Side-chain swaps in a minibinder against MIX23

The starting design was a 94-residue minibinder that laid its first and fifth helices against a helical surface of its target, the protein MIX23. Nothing here was measured in an experiment: structures and binding effects alike are computational predictions.

Target sequence: MAGSNLTNVSCADFARFQEALKEMRMIDDKVIYNLNKVVPTTSFKGQVDASQKCEGFYNELSSAYSGRENVIKRCISEVSTSINQLKKEKDQNPDDFKIMKDLRKRQGELRLMQSELNIEEVVKDRTLKVFHEKCRSHYTPPKKDSL

Starting binder sequence: QNSFISYDKLVEFLRHMYRIMLFLDDDFDDFDDDDFFDDLDYNLNNLDEDDLKKIGFKNRDEFDDFKKFKKENNTPEMREILSEFMKKMKKRRQ

Co-folded model of the target and the binder:
């Protein structure tokens, strides 16, 4: 396993930001795969085992969503700050084509980073539908942990 | 039948759909949130090589793969996913 902490990824490199999110989302695919293996059971031991698995899946999903959301929000903040600095430099150097090119590039990247929050909501909503369908009879998530 | 698309493929599809929409209509006002999946079919067939580069496709093959994926996943689930995505994007464009 790669031992890097992906939550500390540099926001200055948009390609690495996207790769970090891709790697973090692998947990969701694994949880969905395992959720689809949950089968109905009436035995007491089977009910306890399914309840414990479903609780574990929910905790993994909650942690994964929080981590990815925090990375995206941090990068939006850092890129927004960089854009404000570039706007200042543009005002001081209105003829510098390189500053305008950099500003356009960072603004486009900010727009794409903001769309990643919406994509994360789609991923979360879809995964929670599967979780609900497979785990409703085994585990009830805490109300305040709604994602 | 419970069919699930991997998140890597879903995210890439949504990213491409978003870039195409921005290219065609910067503020999304002309698209129906509930039928967005079908609203693009005419426009997808009219994109030339310069359009593809501006949107961010590497080449025609990548765009053809995107079109194939869209056609293969024309399902009620994917249509709902895209409709909800469009609603979220409209809320955030300010």
């Amino acid at each position: 396993m790669a031992g890097s902490n992906l939550t500390n990824v540099s926001c200055a490199d948009f390609a690495r930001f996207q790769e970090a999110l891709k790697e973090m989302r692998m947990i969701d695919d694994k949880v969905i795969y395992n959720l689809n293996k949950v089968v109905p059971t009436t035995s007491f031991k089977g009910q306890v085992d399914a309840s414990q698995k479903c609780e574990g899946f929910y905790n993994e999903l909650s942690s994964a969503y929080s981590g990815r959301e925090n990375v995206i929000k941090r990068c939006i903040s850092e890129v927004s700050t960089s854009i404000n600095q570039l706007k200042k430099e543009k005002d001081q150097n209105p003829d510098d084509f390189k500053i305008m090119k950099d500003l356009r590039k960072r603004q486009g990247e900010l727009r794409l980073m903001q769309s990643e929050l919406n994509i994360e909501e789609v991923v979360k909503d879809r995964t929670l539908k599967v979780f609900h369908e497979k785990c409703r009879s085994h585990y009830t998530p805490p109300k305040k942990d709604s994602l | 039948q419970n069919s699930f698309i991997s998140y890597d493929k879903l995210v890439e599809f949504l990213r491409h759909m978003y870039r195409i929409m921005l290219f065609l209509d910067d503020d999304f006002d002309d698209f129906d949130d509930d039928d967005f999946f079908d609203d693009l079919d005419y426009n997808l067939n009219n994109l030339d090589e310069d359009d593809l580069k501006k949107i961010g496709f590497k080449n025609r093959d990548e765009f053809d793969d995107f079109k194939k994926f869209k056609k293969e996943n024309n399902t009620p689930e994917m249509r709902e996913i895209l409709s909800e995505f469009m609603k979220k994007m409209k809320k955030r464009r300010q």

The site had a nonpolar middle, target I119, V122 and V123, bordered by charged side chains. Binder V11, L14 and F85 covered much of that middle. On helix 1, binder Y7 lay against target D28, D29 and V123 and hydrogen-bonded to target T127, while binder R15 paired with target E116 and binder Y18 rested on target R111, L112 and S115. On helix 5, binder K88 formed a salt bridge with target D125, and binder R92 hydrogen-bonded to target N118. Each step made its swaps in the running best binder, initially this one.

The first step swapped L22K on helix 1 and I81L on helix 5. In their presence, predicted binding appeared essentially unaffected. The lysine gave up leucine's contact with target R111, as might be expected of two positive side chains, while binder L81 kept target R126 and also reached V122. Binder Y7 shifted, exchanging its hydrogen bonds to target T127 for one to target R68. These changes may have been minor or may have cancelled, and the starting design stayed.

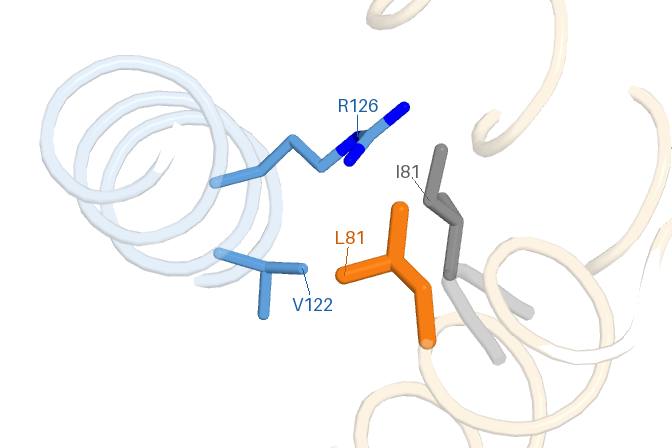
I81L beside target V122 and R126, with the old side chain gray, the new one orange and target residues blue. These views use one predicted model apiece and draw its polar contacts as dashes; some don't hold up in repeat predictions, and the text doesn't count them.

The next step paired Y7W with R19N, both on helix 1. This binder was expected to bind far less avidly than the running best. Tryptophan reached target I32 and R126 but lost tyrosine's hydrogen bonds to the backbone of target V123 and T127. Binder position 19 only grazed the target before and after. Binder L14, R15 and D26 each lost a contact too, suggesting that the bulkier ring may have disturbed the seating of the helix.

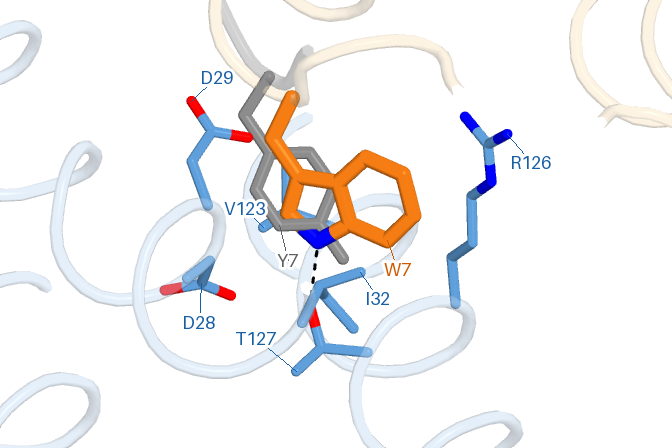
Y7W among target D28, D29, I32, V123, R126 and T127.

Y7D, L14M, I81Q and R92N came together, and modelled engagement of the target waned. Aspartate put a negative charge beside target D28 and D29, where tyrosine had offered a neutral ring. Methionine held target I119 but not V122, and binder Q81 and N92 scarcely reached target R126 and N118, respectively. Repulsion and thinner packing were both plausible causes.

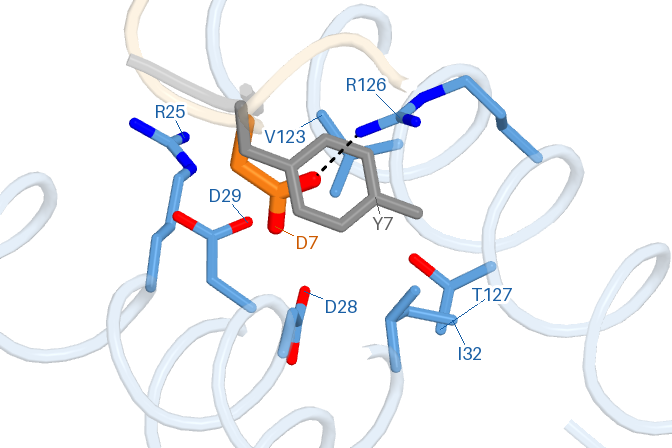
Y7D with target R25, D28, D29, I32, V123, R126 and T127.

In the presence of F4Y, D8V, D51E and R92N, predicted binding appeared diminished. In the binder's opening loop, Y4 kept target I32 but let go of R126. Valine settled against target K22 and M26, and binder position 51, on helix 3, stayed clear of the interface. The short asparagine again lost arginine's hydrogen bond to target N118. Salt bridges to target R111 and D125 also disappeared, so the losses were too scattered to assign to one swap.

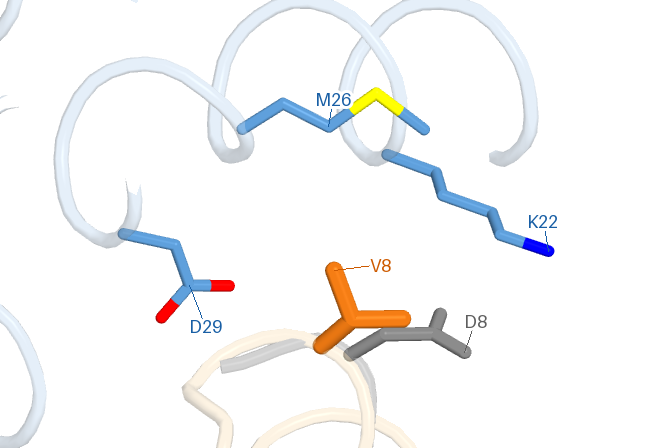
D8V near target K22, M26 and D29.

The following step made E84D and K88Y, a turn apart on helix 5. The resulting binder was predicted to bind more avidly than the running best. Tyrosine kept lysine's contacts with target N118, E121 and V122 and replaced the salt bridge to target D125 with a hydrogen bond. A broad, rigid ring with a polar tip may suit this partly nonpolar patch better than a flexible chain. Binder D84 came close to the like-charged target D125, where glutamate had made no lasting contact. Tyrosine therefore seemed the likelier contributor, though it was not isolated. Both swaps were carried forward.

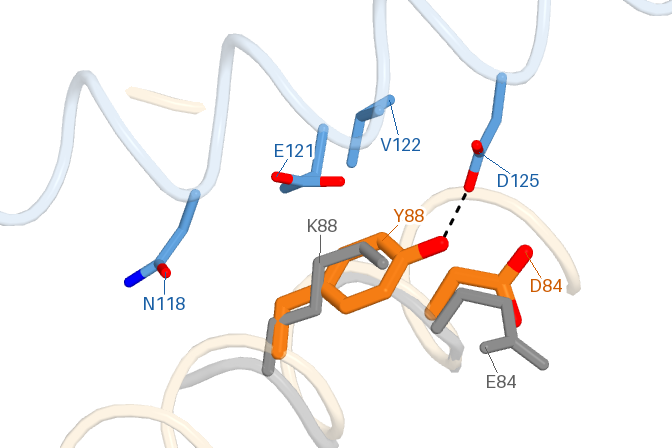
K88Y and E84D beside target N118, E121, V122 and D125.

On this new running best came S6R, L14I, Y88N and R92W, and computed engagement weakened. Asparagine surrendered the ring's packing and its hydrogen bond to target D125. Binder R92, which in the running best bonded to target N118 and paired with E121, became a tryptophan lying on target Q114. Binder I14 kept leucine's partners and position 6 stayed peripheral, so the loosened hold of helix 5 was the more probable explanation.

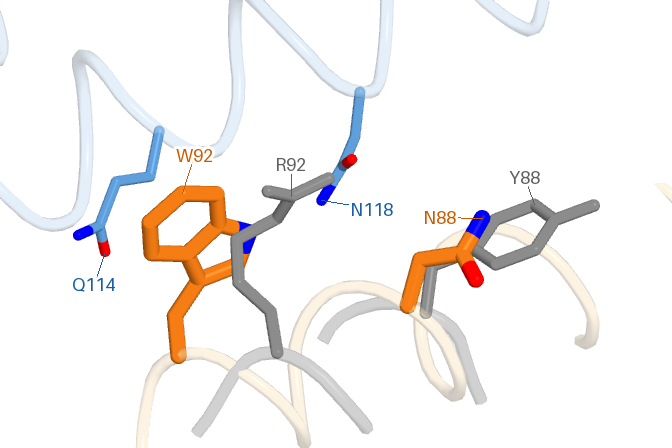
R92W and Y88N with target Q114 and N118, the old binder overlaid on the new pose.

With D8V and K53L present, predicted binding appeared reduced. In the running best, binder D8 formed a salt bridge with target K22. Valine still touched that lysine and added contact with target M26 and a backbone hydrogen bond to target D29, but it could not pair charges. The lost bridge may have mattered, although an indirect effect of K53L, away from the target on helix 3, could not be excluded.

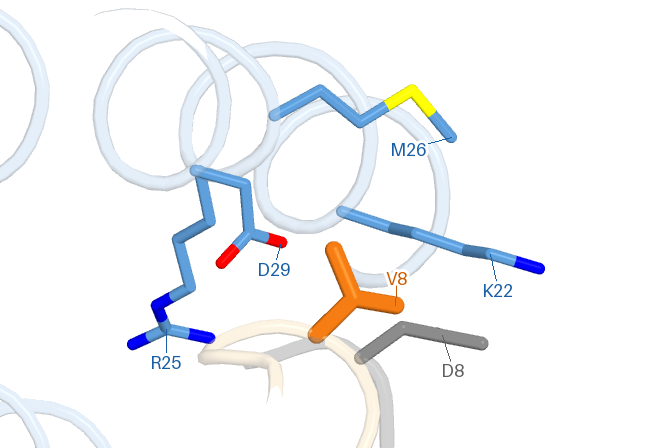
D8V with target K22, R25, M26 and D29.

The binder with Y7A, D8R, R15M and R92K was expected to bind far less avidly than the running best. Alanine kept only the backbone hydrogen bond to target D29, losing everything the tyrosine side chain had supplied. The other swaps removed salt bridges to target K22, E116 and E121, respectively. Methionine found nonpolar contacts on target L112 and I119, but these apparently could not repay such widespread losses.

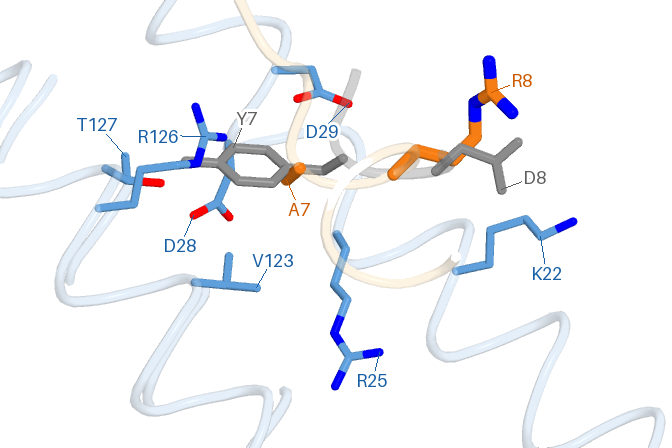
Y7A and D8R among target K22, R25, D28, D29, V123, R126 and T127.

Next came F4K, L14F, L22S and E77N, and predicted engagement waned sharply. The binder could not be placed reliably on the target, so no new contacts could be read. Previously, binder F4 had touched target I32, binder L14 had sat on target I119 and V122, and binder E77 had paired with target R126. Crowding by phenylalanine in the middle of the interface was one possibility among several.

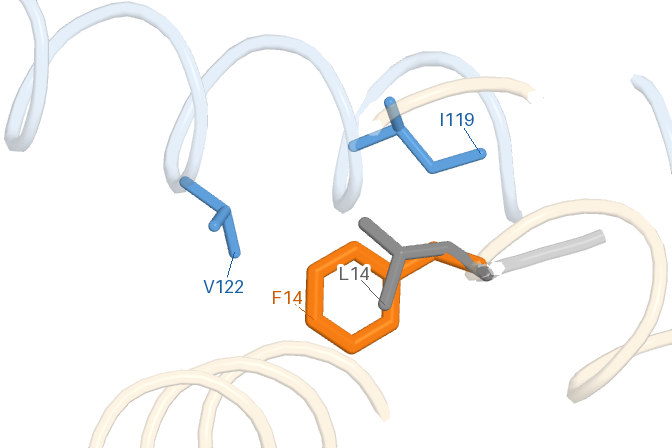
L14F beside target I119 and V122.

In the presence of R15Q and K54E, modelled binding appeared about the same, and neither swap was kept. Arginine had paired with target E116 but also sat near the positive target R25. Glutamine hydrogen-bonded to that glutamate without the like-charge pairing, perhaps an even trade. Binder position 54, on helix 3, had no lasting contact in either form.

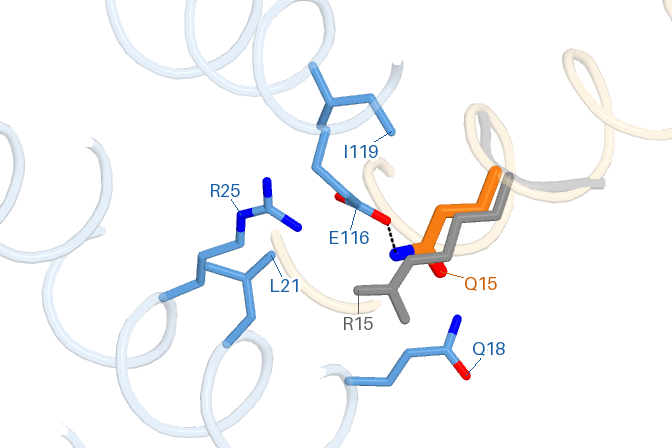
R15Q among target Q18, L21, R25, E116 and I119.

A binder carrying Y7F, Y18L, Y88F and R92Q was predicted to bind far less avidly than the running best. Both phenylalanines preserved most ring contacts but, lacking hydroxyls, lost the hydrogen bonds to target T127 and D125. Leucine kept target S115 while losing L112 and a bond to the R111 backbone. Glutamine still bonded to target N118 but formed no salt bridge with E121. The combined loss of polar contacts probably contributed, though no single swap could be blamed.

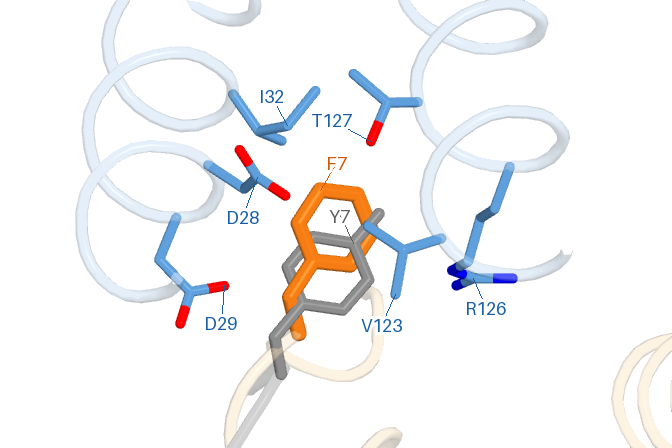
Y7F with target D28, D29, I32, V123, R126 and T127.

For the I5P, Y7E, V11A and E77D variant, computed engagement fell steeply. Proline, which has no amide hydrogen and restricts the backbone, lost the loop's hydrogen bond to target R126. Glutamate found partners in target Y65, R68 and T127 but brought its charge close to target D28. Alanine no longer reached target I119, whereas binder D77 preserved the salt bridge to target R126. The new polar contacts seemingly could not offset the repulsion and lost anchoring.

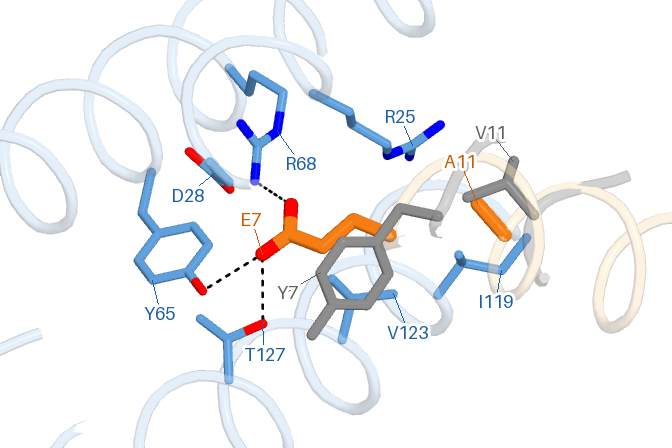
Y7E and V11A with target R25, D28, Y65, R68, I119, V123 and T127.

In the presence of S6Y and L14F, predicted binding appeared greatly diminished. Again no dependable bound arrangement emerged. Binder S6 had only brushed target D29, whereas L14 had occupied the nonpolar middle. Since both unplaced variants shared L14F, the likeliest inference was that a rigid ring fitted poorly there, although that swap was never made alone.

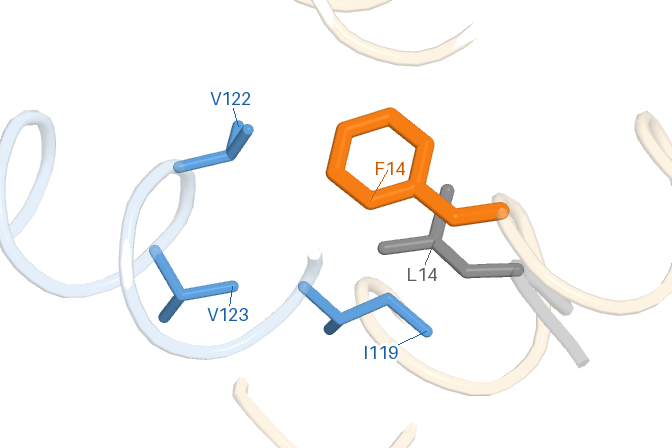
L14F beside target I119, V122 and V123.

The binder with Y7I and L22E was expected to bind about as avidly as the running best, which stayed in place. Isoleucine lay against target R25, D29 and V123 and kept the backbone bond to D29, but lost the bonds to target T127. Glutamate gained a salt bridge with target R111, while binder E77 lost its bridge to target R126. An aromatic ring at binder position 7 thus looked dispensable, at least in this company.

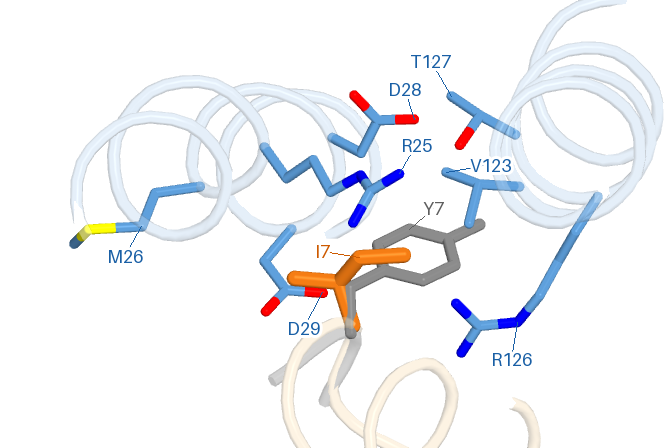
Y7I among target R25, M26, D28, D29, V123, R126 and T127.

Another step combined Y7T, L10V, Y18F and R92N, and modelled engagement intensified. Threonine kept contact with target V123 and the backbone bond to target D29, and added a side-chain hydrogen bond to that aspartate. A small, neutral hydrogen-bond donor plausibly suited this acidic spot. Binder F18 stayed on target L112 and S115 without the bond to the R111 backbone, and binder N92 bonded to target N118 without arginine's salt bridge. Binder V10 remained marginal, while binder I81 gained target V122. Credit could not be divided, and all four swaps entered the running best.

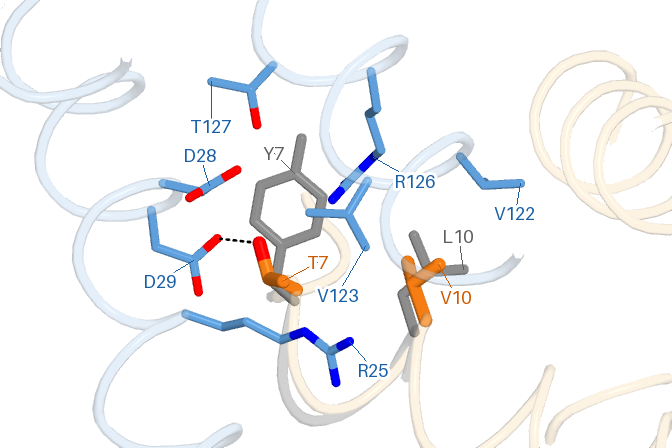
Y7T and L10V with target R25, D28, D29, V122, V123, R126 and T127.

With D8V and R15Q added, predicted binding appeared largely unaffected, and they were not retained. Valine touched target K22 and made a backbone bond to target D29, while glutamine again hydrogen-bonded to target E116. In this running best, binder D8 touched target K22 without a salt bridge, which may explain why replacing it seemed less costly than before.

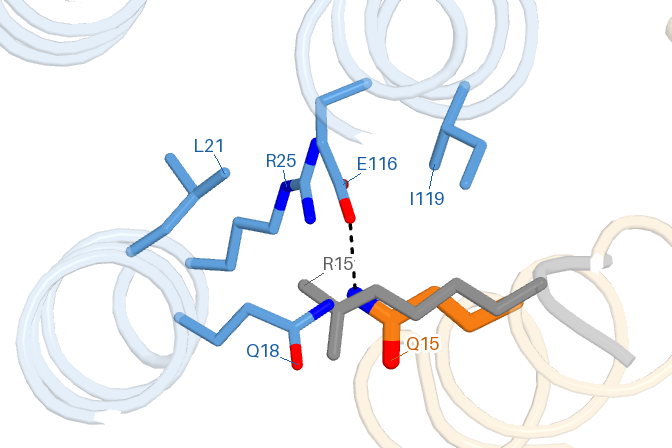
R15Q beside target Q18, L21, R25, E116 and I119.

The binder with M17S and S83A was predicted to bind about as avidly as the running best. Although these positions lay on helices 1 and 5, neither held a contact with the target before or after, consistent with the lack of effect. The swaps were left behind.

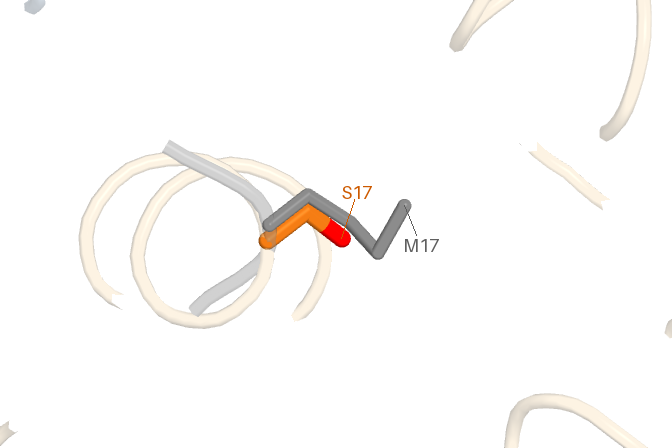
M17S, with no target residue near enough to be drawn.

The best design overall therefore carried Y7T, L10V, Y18F, E84D, K88Y and R92N. It was predicted to bind far better than the starting design, and its interface was modelled with confidence.

Final binder sequence: QNSFISTDKVVEFLRHMFRIMLFLDDDFDDFDDDDFFDDLDYNLNNLDEDDLKKIGFKNRDEFDDFKKFKKENNTPEMREILSDFMKYMKKNRQ

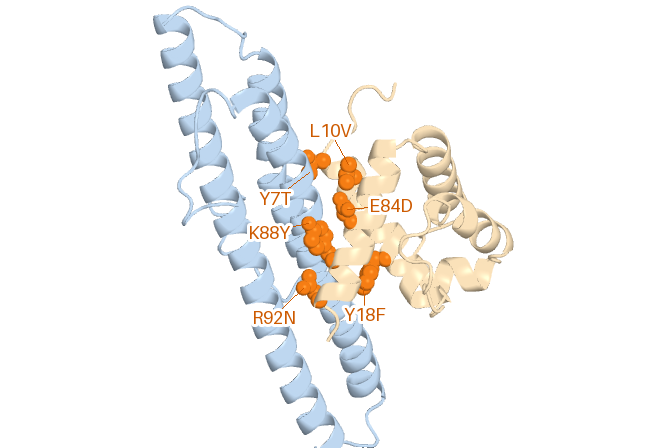
The whole final complex, with the target pale blue, the binder pale orange and side chains that differ from the start as orange spheres.

Taken together, the predictions favored a binder that covered target I119 and V122 with nonpolar side chains, here V11, L14 and F85, with an aliphatic residue at position 14. On helix 5 they favored tyrosine at binder position 88, its ring on target N118, E121 and V122 and its hydroxyl available to D125, along with a hydrogen-bonding partner for target N118 at binder position 92. On helix 1 they favored an aromatic ring at position 18, over target L112 and S115, and arginine or glutamine at position 15, facing target E116. Binder position 7 did best as threonine, touching target V123 and bonding to D29, though tyrosine and isoleucine were also accommodated.

The predictions disfavored designs with phenylalanine at binder position 14, with an acid, alanine or tryptophan at position 7, or with several polar contacts stripped away together. Because every step combined swaps, these preferences remained inferences about side chains in context.